Mutational analysis of a minibinder against a bacterial nicotinamide-nucleotide amidohydrolase family protein

Target sequence: MQAAIGKAVFGVDTGALEDVIVAALIERGETLATAESCTGGRLSAAITSVAGASAAFMEGACVYANEAKMRTCDVDAGALAQYGAVSEIVARQLAEGIRERAGTTYGLSTTGVAGPGGGTPEKPVGTVHVALATPQGTFHRQLRLGGDRDRITRYAAASALDLLRRHLQGVLHGDNL

Starting binder sequence: MTEAEMQLKAYNKFMKKYGKTSKATITPFYDKNGNVAFYAPDFENMEDTLIYLSLLEEVEDEQ

Co-folded model of the target and the binder:
């Protein structure tokens, strides 16, 4: 694997990550939609901070309530009841649902426990799921993030963007499966 | 390897390469039987967090 996310290659704290993503999507003629829960719009805001992002970024939905996840992203009510909103299955369904709703090449989702409350022993504060829906399948990552609410939500958004970046560059684990 | 073991290995790889210039801590979280279920490393910046996650993926691939 290339260490393309090493400190010398990307300035992730400076916005370089979203610049790389938007440029790659435009070059490829591909489009993106986002479904955010715990990040509350930070993922979409990072993308729209790039001038010209409207050429590739079609829609962002902040689906904070479970009803909104079902209505906007077609998340299964049974999955929400059985696994909760902070789960792999719901993260995958959010990404797949927004991709389908927006008619985009990719759907990218975040859901997690940003704190300071709301954690459980199984899903403590900092538990985050991100997912990327593509024409070839859906990728998922579970994250164990530290820090306060602000750090958790910022890092969750960056992690979701990095998942997409790695897919676009052909270095995401599982792309050849 | 368990989730906890892989996370600790990735954290140690991070600290070996970057520990002199980066601050990080690691916190254990326990299951109902008292075993460590996972670790949650806390990095003070986004780039270090993403580097750690990439190292974790490499460790997972070694399984």

All structures and binding effects were computed, not measured, and may be mistaken.

(1) The first design combined F38→Y and M46→A. In the starting binder, F38 on strand 2 lay against target P124 and R144, while M46 on helix 2 contacted target V12, R154, Y155 and A158. The design came out far ahead in the prediction and became the parent sequence. Y38 kept the same partners, A46 touched only V12 and Y155, and binder D42 gained contact with target G147. A smaller residue may have sat more easily beside Y155, although neither mutation was tested alone.

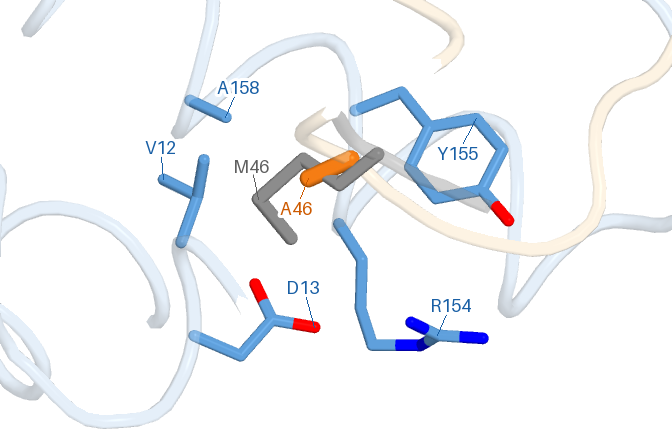
M46→A beside target V12, R154, Y155 and A158, with the old side chain gray, the new one orange and target residues blue. Dashes in these pictures mark polar contacts in a single prediction; the discussion ignores those that don't recur across predictions.

(2) Y38→E replaced the ring next to target P124 and R144, and S54→Y enlarged a helix 2 residue that had no consistent target contact. The pair was predicted to be neutral and was not kept. E38 formed a salt bridge with R144 but left P124, binder E3 lost its own bridge to R144, and Y54 reached target I5 and R166. These gains and losses may have cancelled.

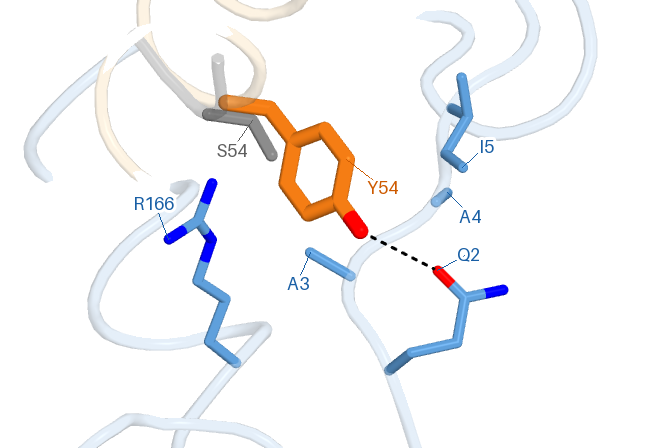
S54→Y with target Q2, A3, A4, I5 and R166.

(3) A40→M lengthened a strand 2 side chain that only grazed target R144, L145 and G146. The design was predicted to bind much more weakly, and the parent sequence was retained. No reliable binding geometry emerged, so contacts could not explain the result. Methionine may have been hard to accommodate with the neighboring binder residues as they stood.

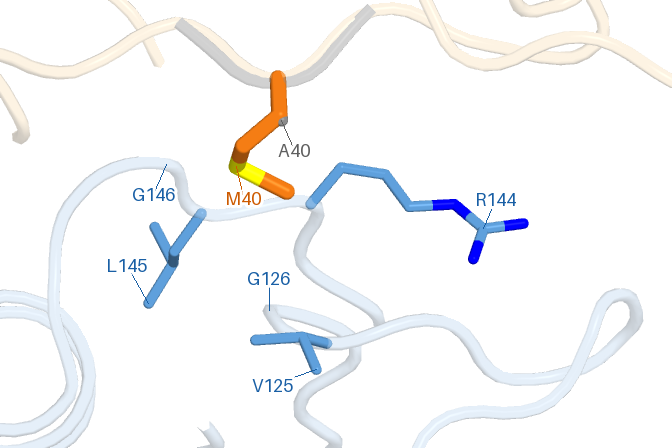
A40→M overlaid on the parent pose, near target G126, R144, L145 and G146.

(4) D42→T altered a strand 2 aspartate that rested against target G146 and G147 and formed a salt bridge with target R151. The mutation was predicted to be strongly deleterious and was dropped. The binder could not be placed with confidence. Threonine carries no charge, so the loss of pairing with R151 was a plausible cause.

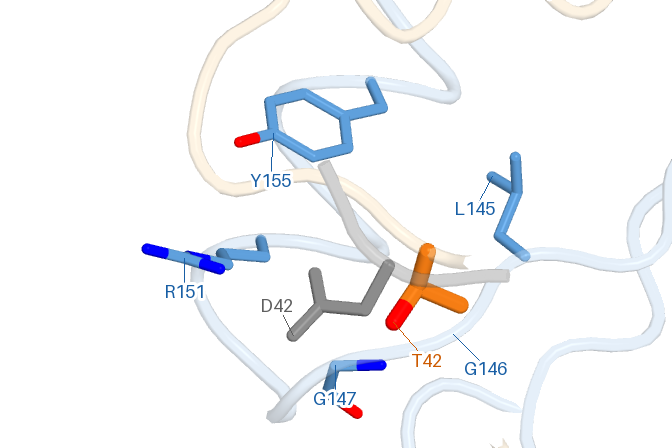
D42→T overlaid on the parent pose, near target G146, G147 and R151.

(5) This design carried E3→D, N45→A, A46→P and T49→N. Binder E3 had formed a salt bridge with target R144; the N45 backbone and residues A46 and T49 all met target Y155, with A46 also touching target V12. The design came out far behind in the prediction and was discarded. Its placement was uncertain, and no single mutation could be blamed. Proline removes a backbone NH and restricts the chain, which may have disturbed the arrangement around Y155.

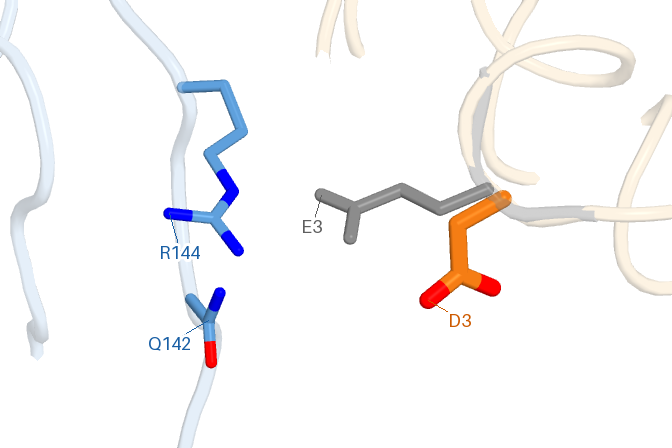
E3→D overlaid on the parent pose, near target Q142 and R144.

(6) F43→Y added a hydroxyl to a strand 2 residue whose backbone hydrogen-bonded to target R151 and Y155. The mutation was expected to hurt considerably and was not adopted. No dependable complex was obtained, and the earlier backbone contacts did not explain the loss. The phenyl ring may have supported the binder's own fold in a setting unsuited to a polar group.

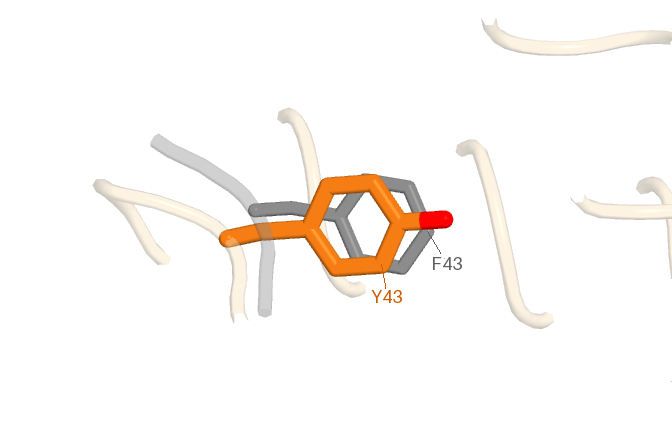
F43→Y, with no target residue near enough to be drawn.

(7) Y38→H was paired with T49→N, changing the binder's contacts with target P124 and R144 and with target Y155, respectively. Predicted binding was much worse, so the parent sequence stood. The binder adopted a different pose, with H38 against Y155 and N49 hydrogen-bonded to the backbone of target Q142. The two more polar side chains may have held the original arrangement poorly, but their effects could not be separated.

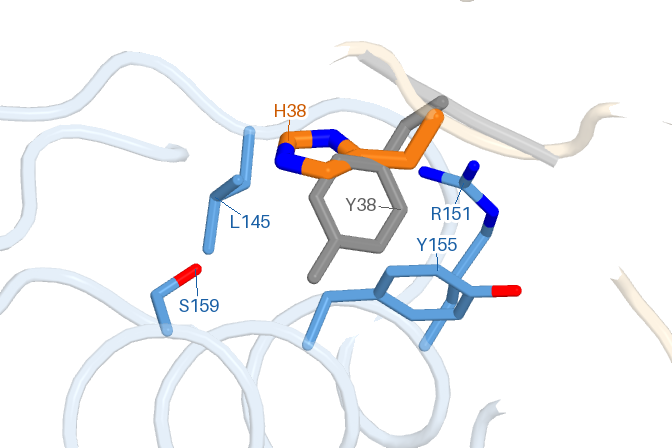
Y38→H with the parent binder overlaid on the new pose, near target L145, R151, Y155 and S159.

(8) P41→E, A46→N, L50→E and E57→P were introduced together. Binder P41 had shared a backbone hydrogen bond with target G146, and A46 had touched target V12 and Y155. L50 had contacted target V12, A158, S159 and D162, while E57 had engaged target R166 and H173. The combination was predicted to be highly deleterious and was rejected. Its new contacts could not be trusted. A carboxylate near D162 and a proline within helix 2 were both plausible liabilities.

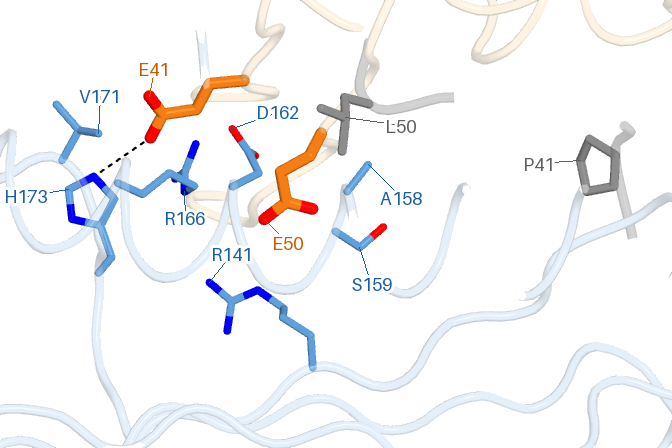
L50→E and P41→E, with target residues including A158, S159, D162 and R166.

(9) A46→I put a branched side chain where alanine had touched target V12 and Y155. The design was predicted to bind far more weakly, and alanine was kept. I46 contacted only Y155, and binder D42 lost its contact with target G147. The extra bulk may have shifted the adjoining segment, consistent with a preference for a small residue here.

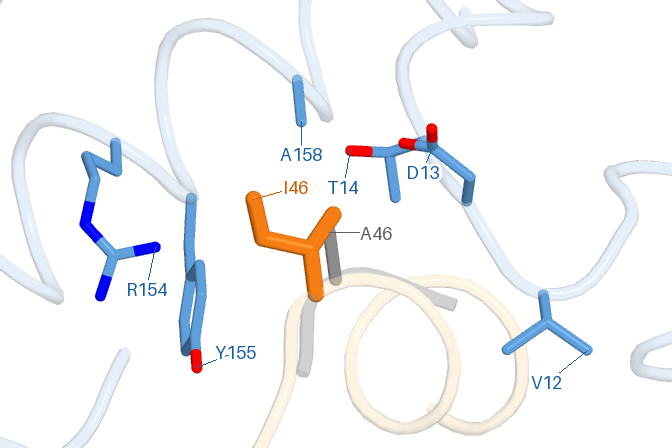
A46→I with target V12, R154, Y155 and A158.

(10) E57→T replaced the helix 2 glutamate that formed a salt bridge with target R166 and lay against target H173. This design fell far behind the parent sequence in the prediction and was set aside. It gave no well-defined binding mode. A short, neutral side chain probably could not substitute for the ion pair, and threonine also tends to suit helices poorly.

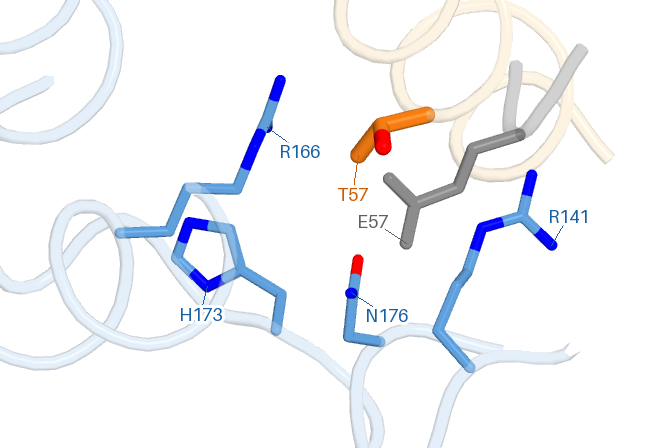
E57→T with target R141, R166 and H173.

(11) E3→D and Q7→R in helix 1 were combined with F43→M and E44→D. Binder E3 had paired with target R144, which Q7 only brushed. The backbones of F43 and E44 had hydrogen-bonded to target Y155, and that of F43 also to target R151. Together the mutations were expected to hurt greatly, and none was kept. With no reliable pose, the cause remained unclear; a positive charge near R144 or loss of the F43 ring could have contributed.

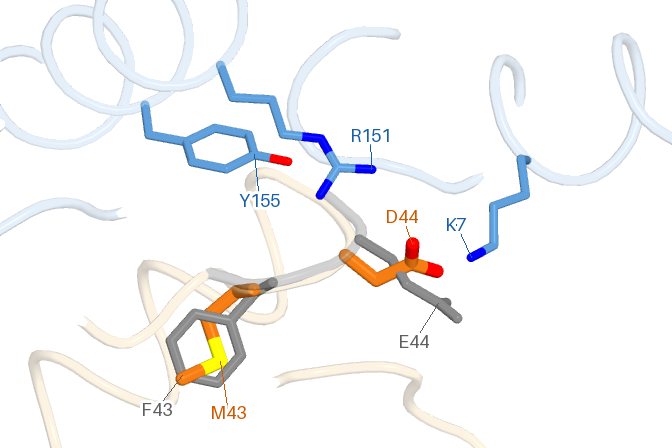
F43→M and E44→D overlaid on the parent pose, near target K7, R151 and Y155.

(12) Y38→D and E57→N changed the ring beside target P124 and R144 and the glutamate beside target R166 and H173. The design was predicted to bind much worse and was not carried forward. Its position on the target was unresolved. Removing the charge opposite R166 may have been enough, as design 10 suggested, although aspartate at position 38 could have added to the loss.

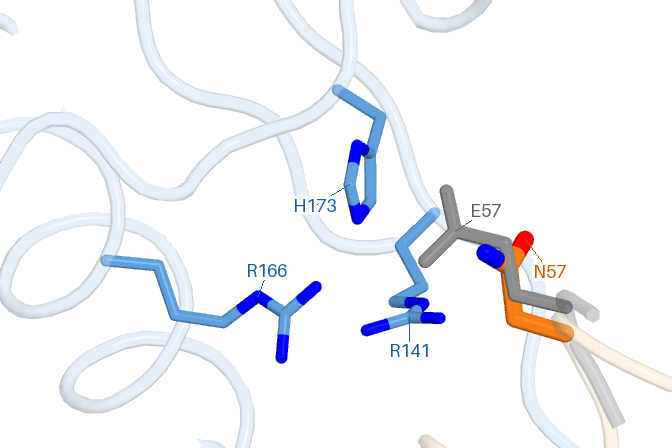
E57→N with target R141, R166 and H173.

(13) E57→K reversed the charge of the binder residue that paired with target R166 and touched target H173. A strongly deleterious effect was predicted, and glutamate stayed. No credible complex was produced. Lysine would probably be repelled by R166 and nearby target R141, and every replacement of E57 had pointed toward a need for an acidic side chain.

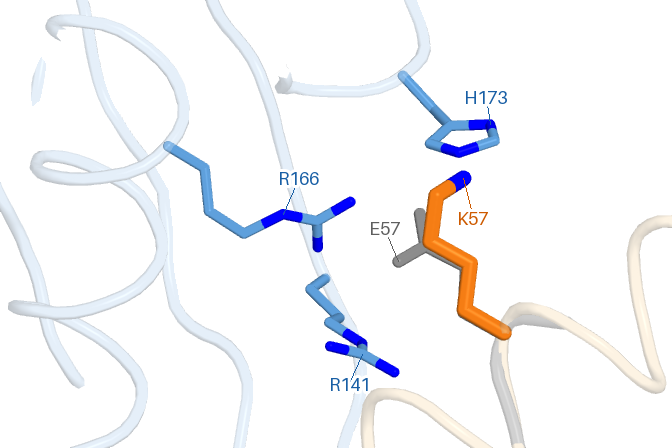
E57→K overlaid on the parent pose, near target R141, R166 and H173.

(14) E47→K reversed the charge of a helix 2 residue that touched target V12. The mutation was predicted to be neutral, leaving the parent sequence unchanged. K47 contacted target V12 and T14, while binder L50 lost contact with V12. Unlike E57, this glutamate had no salt bridge to the target in the parent sequence, which may explain the tolerance.

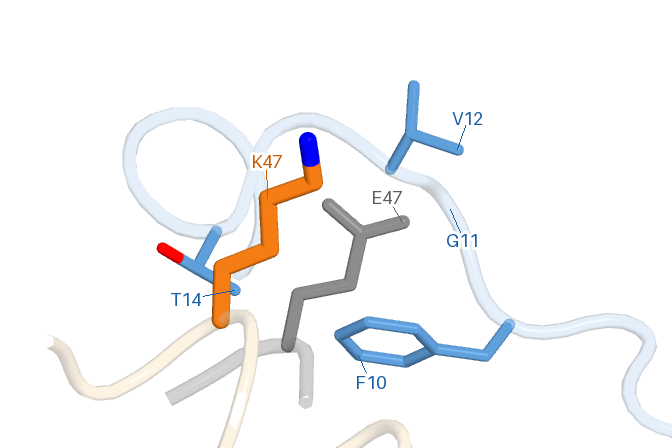
E47→K with target F10, G11, V12 and T14.

(15) T49→W placed a large aromatic group on helix 2, where threonine had contacted only target Y155. The design was predicted to bind much more tightly and became the parent sequence. W49 lay against target L143, L145 and Y155 and hydrogen-bonded to target S159. Binder L50 also reached target F10, and binder L53 reached target R141. The indole probably covered a hydrophobic patch too wide for threonine, while its NH offered a partner to the serine.

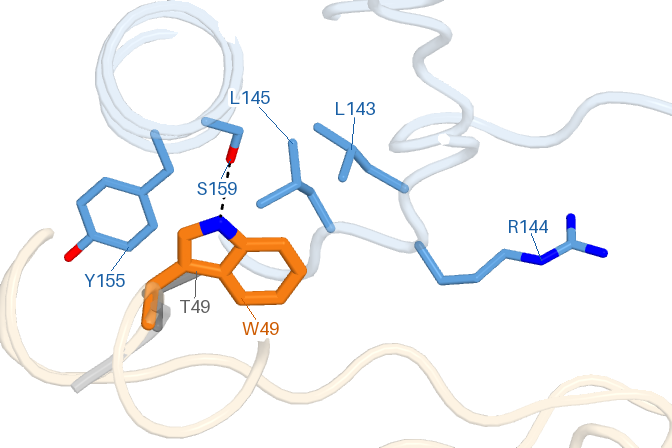
T49→W with target L143, L145, Y155 and S159.

(16) F29→L exchanged a strand 1 ring that rested on target P124 for a smaller aliphatic group. The design came out about level in the prediction and was not adopted. L29 still touched P124, suggesting that this contact did not require an aromatic residue.

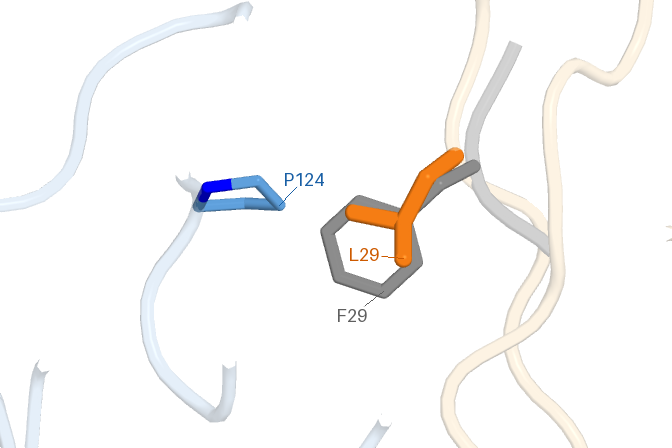
F29→L with target P124.

(17) This design combined F29→R, A40→M, P41→A and E47→R. Binder F29 had touched target P124, A40 had skimmed target R144, L145 and G146, and the P41 backbone had bonded to G146. E47 had contacted target V12, close to the like charge of target D13. The design was predicted to bind better and became the parent sequence. R29 kept the P124 contact, M40 packed against target P124, G126, R144 and L145, and A41 made backbone hydrogen bonds with both R144 and G146. R47 had no persistent target contact. Replacing proline freed a backbone NH, which may have aligned the strand to admit the methionine disfavored in design 3. However, W49 and both new arginines also distinguished the two designs, so the cause was not isolated.

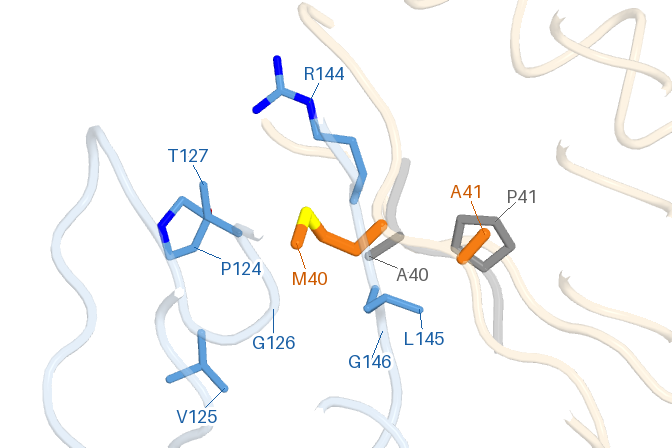
A40→M and P41→A with target P124, G126, R144, L145 and G146.

(18) A41→L enlarged the residue whose backbone paired with target R144 and G146. Binding was predicted to be about the same, and alanine was retained. L41 preserved the hydrogen bonds to both residues, suggesting that this position acted mainly through its backbone.

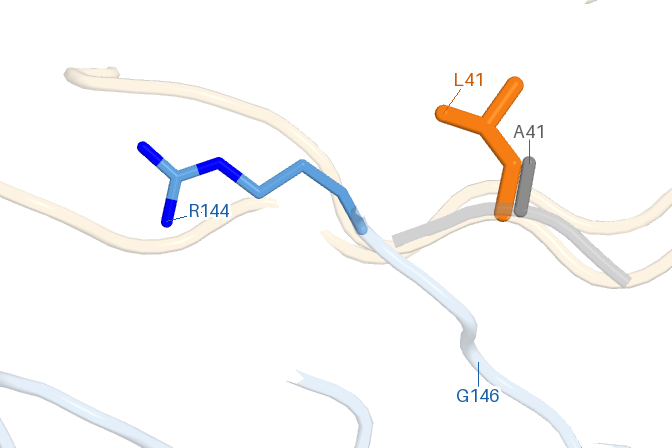
A41→L with target R144 and G146.

(19) Q7→R was paired with L50→F. Binder Q7 had made only marginal contact with target R144, and L50 had rested against target A158 and D162. The design came out far behind in the prediction and was not kept. R7 hydrogen-bonded to the backbone of target Q142 but lay against the positively charged R144, while F50 additionally reached target V9, V12 and S159. Binder Y38 gained a hydrogen bond to the target E122 backbone, but L53 left target L143 and E60 lost its salt bridge with target R141. Charge repulsion, displacement of helix 2 by the ring, or both may have outweighed the added contacts.

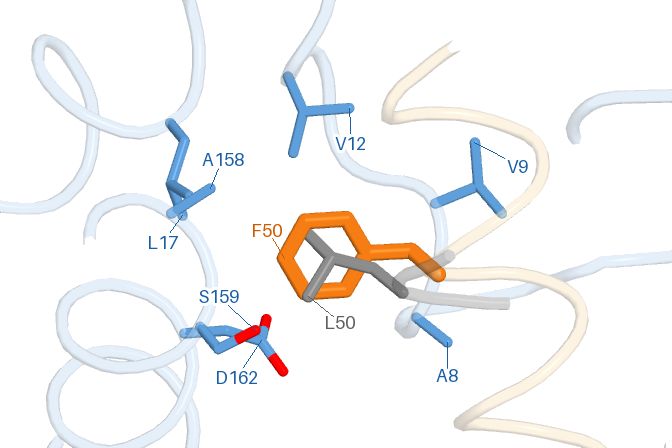
L50→F with target V9, V12, A158, S159 and D162.

Design 17 was the best overall. It carried F29→R, F38→Y, A40→M, P41→A, M46→A, E47→R and T49→W, had a confidently modelled interface, and was predicted to bind far better than the starting binder.

Final binder sequence: MTEAEMQLKAYNKFMKKYGKTSKATITPRYDKNGNVAYYMADFENARDWLIYLSLLEEVEDEQ

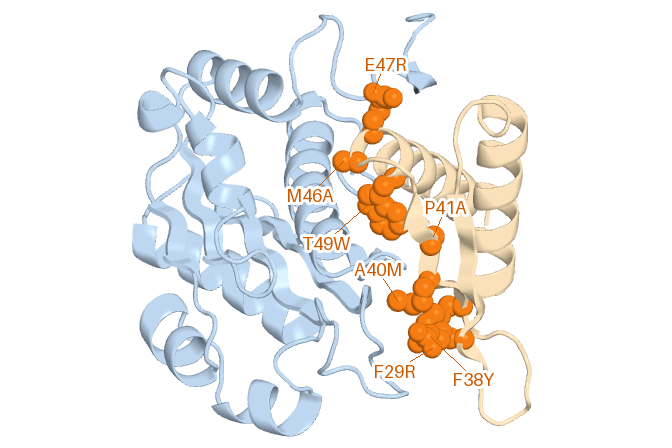
The final complex, with the target pale blue, the binder pale orange and side chains that differ from the start as orange spheres.

The predictions favored a binder whose strand 2 paired with the backbone of target R144 and G146 while helix 2 covered the surface around target Y155. The clearest single gain came from tryptophan at binder position 49, against target L143, L145, Y155 and S159. The favored design also had a small alanine at 46, leucine at 50, tyrosine at 38 and phenylalanine at 43, with the backbone of residues 43 to 45 bonding to Y155. Methionine at 40 was favored only in a combination that included removal of proline at 41. Acidic binder residues E3, D42, E57 and E60 matched target R144, R151, R166 and R141, respectively, with single mutations supporting the importance of D42 and E57. Binder positions 29 and 47 tolerated varied side chains, and 41 accepted alanine or leucine. The predictions argued against removing the charge at 42 or 57, adding bulk at 46 or adding a hydroxyl to F43. Less certainly, since they appeared only alongside other mutations, arginine at 7, asparagine at 49, and glutamate or phenylalanine at 50 were also disfavored.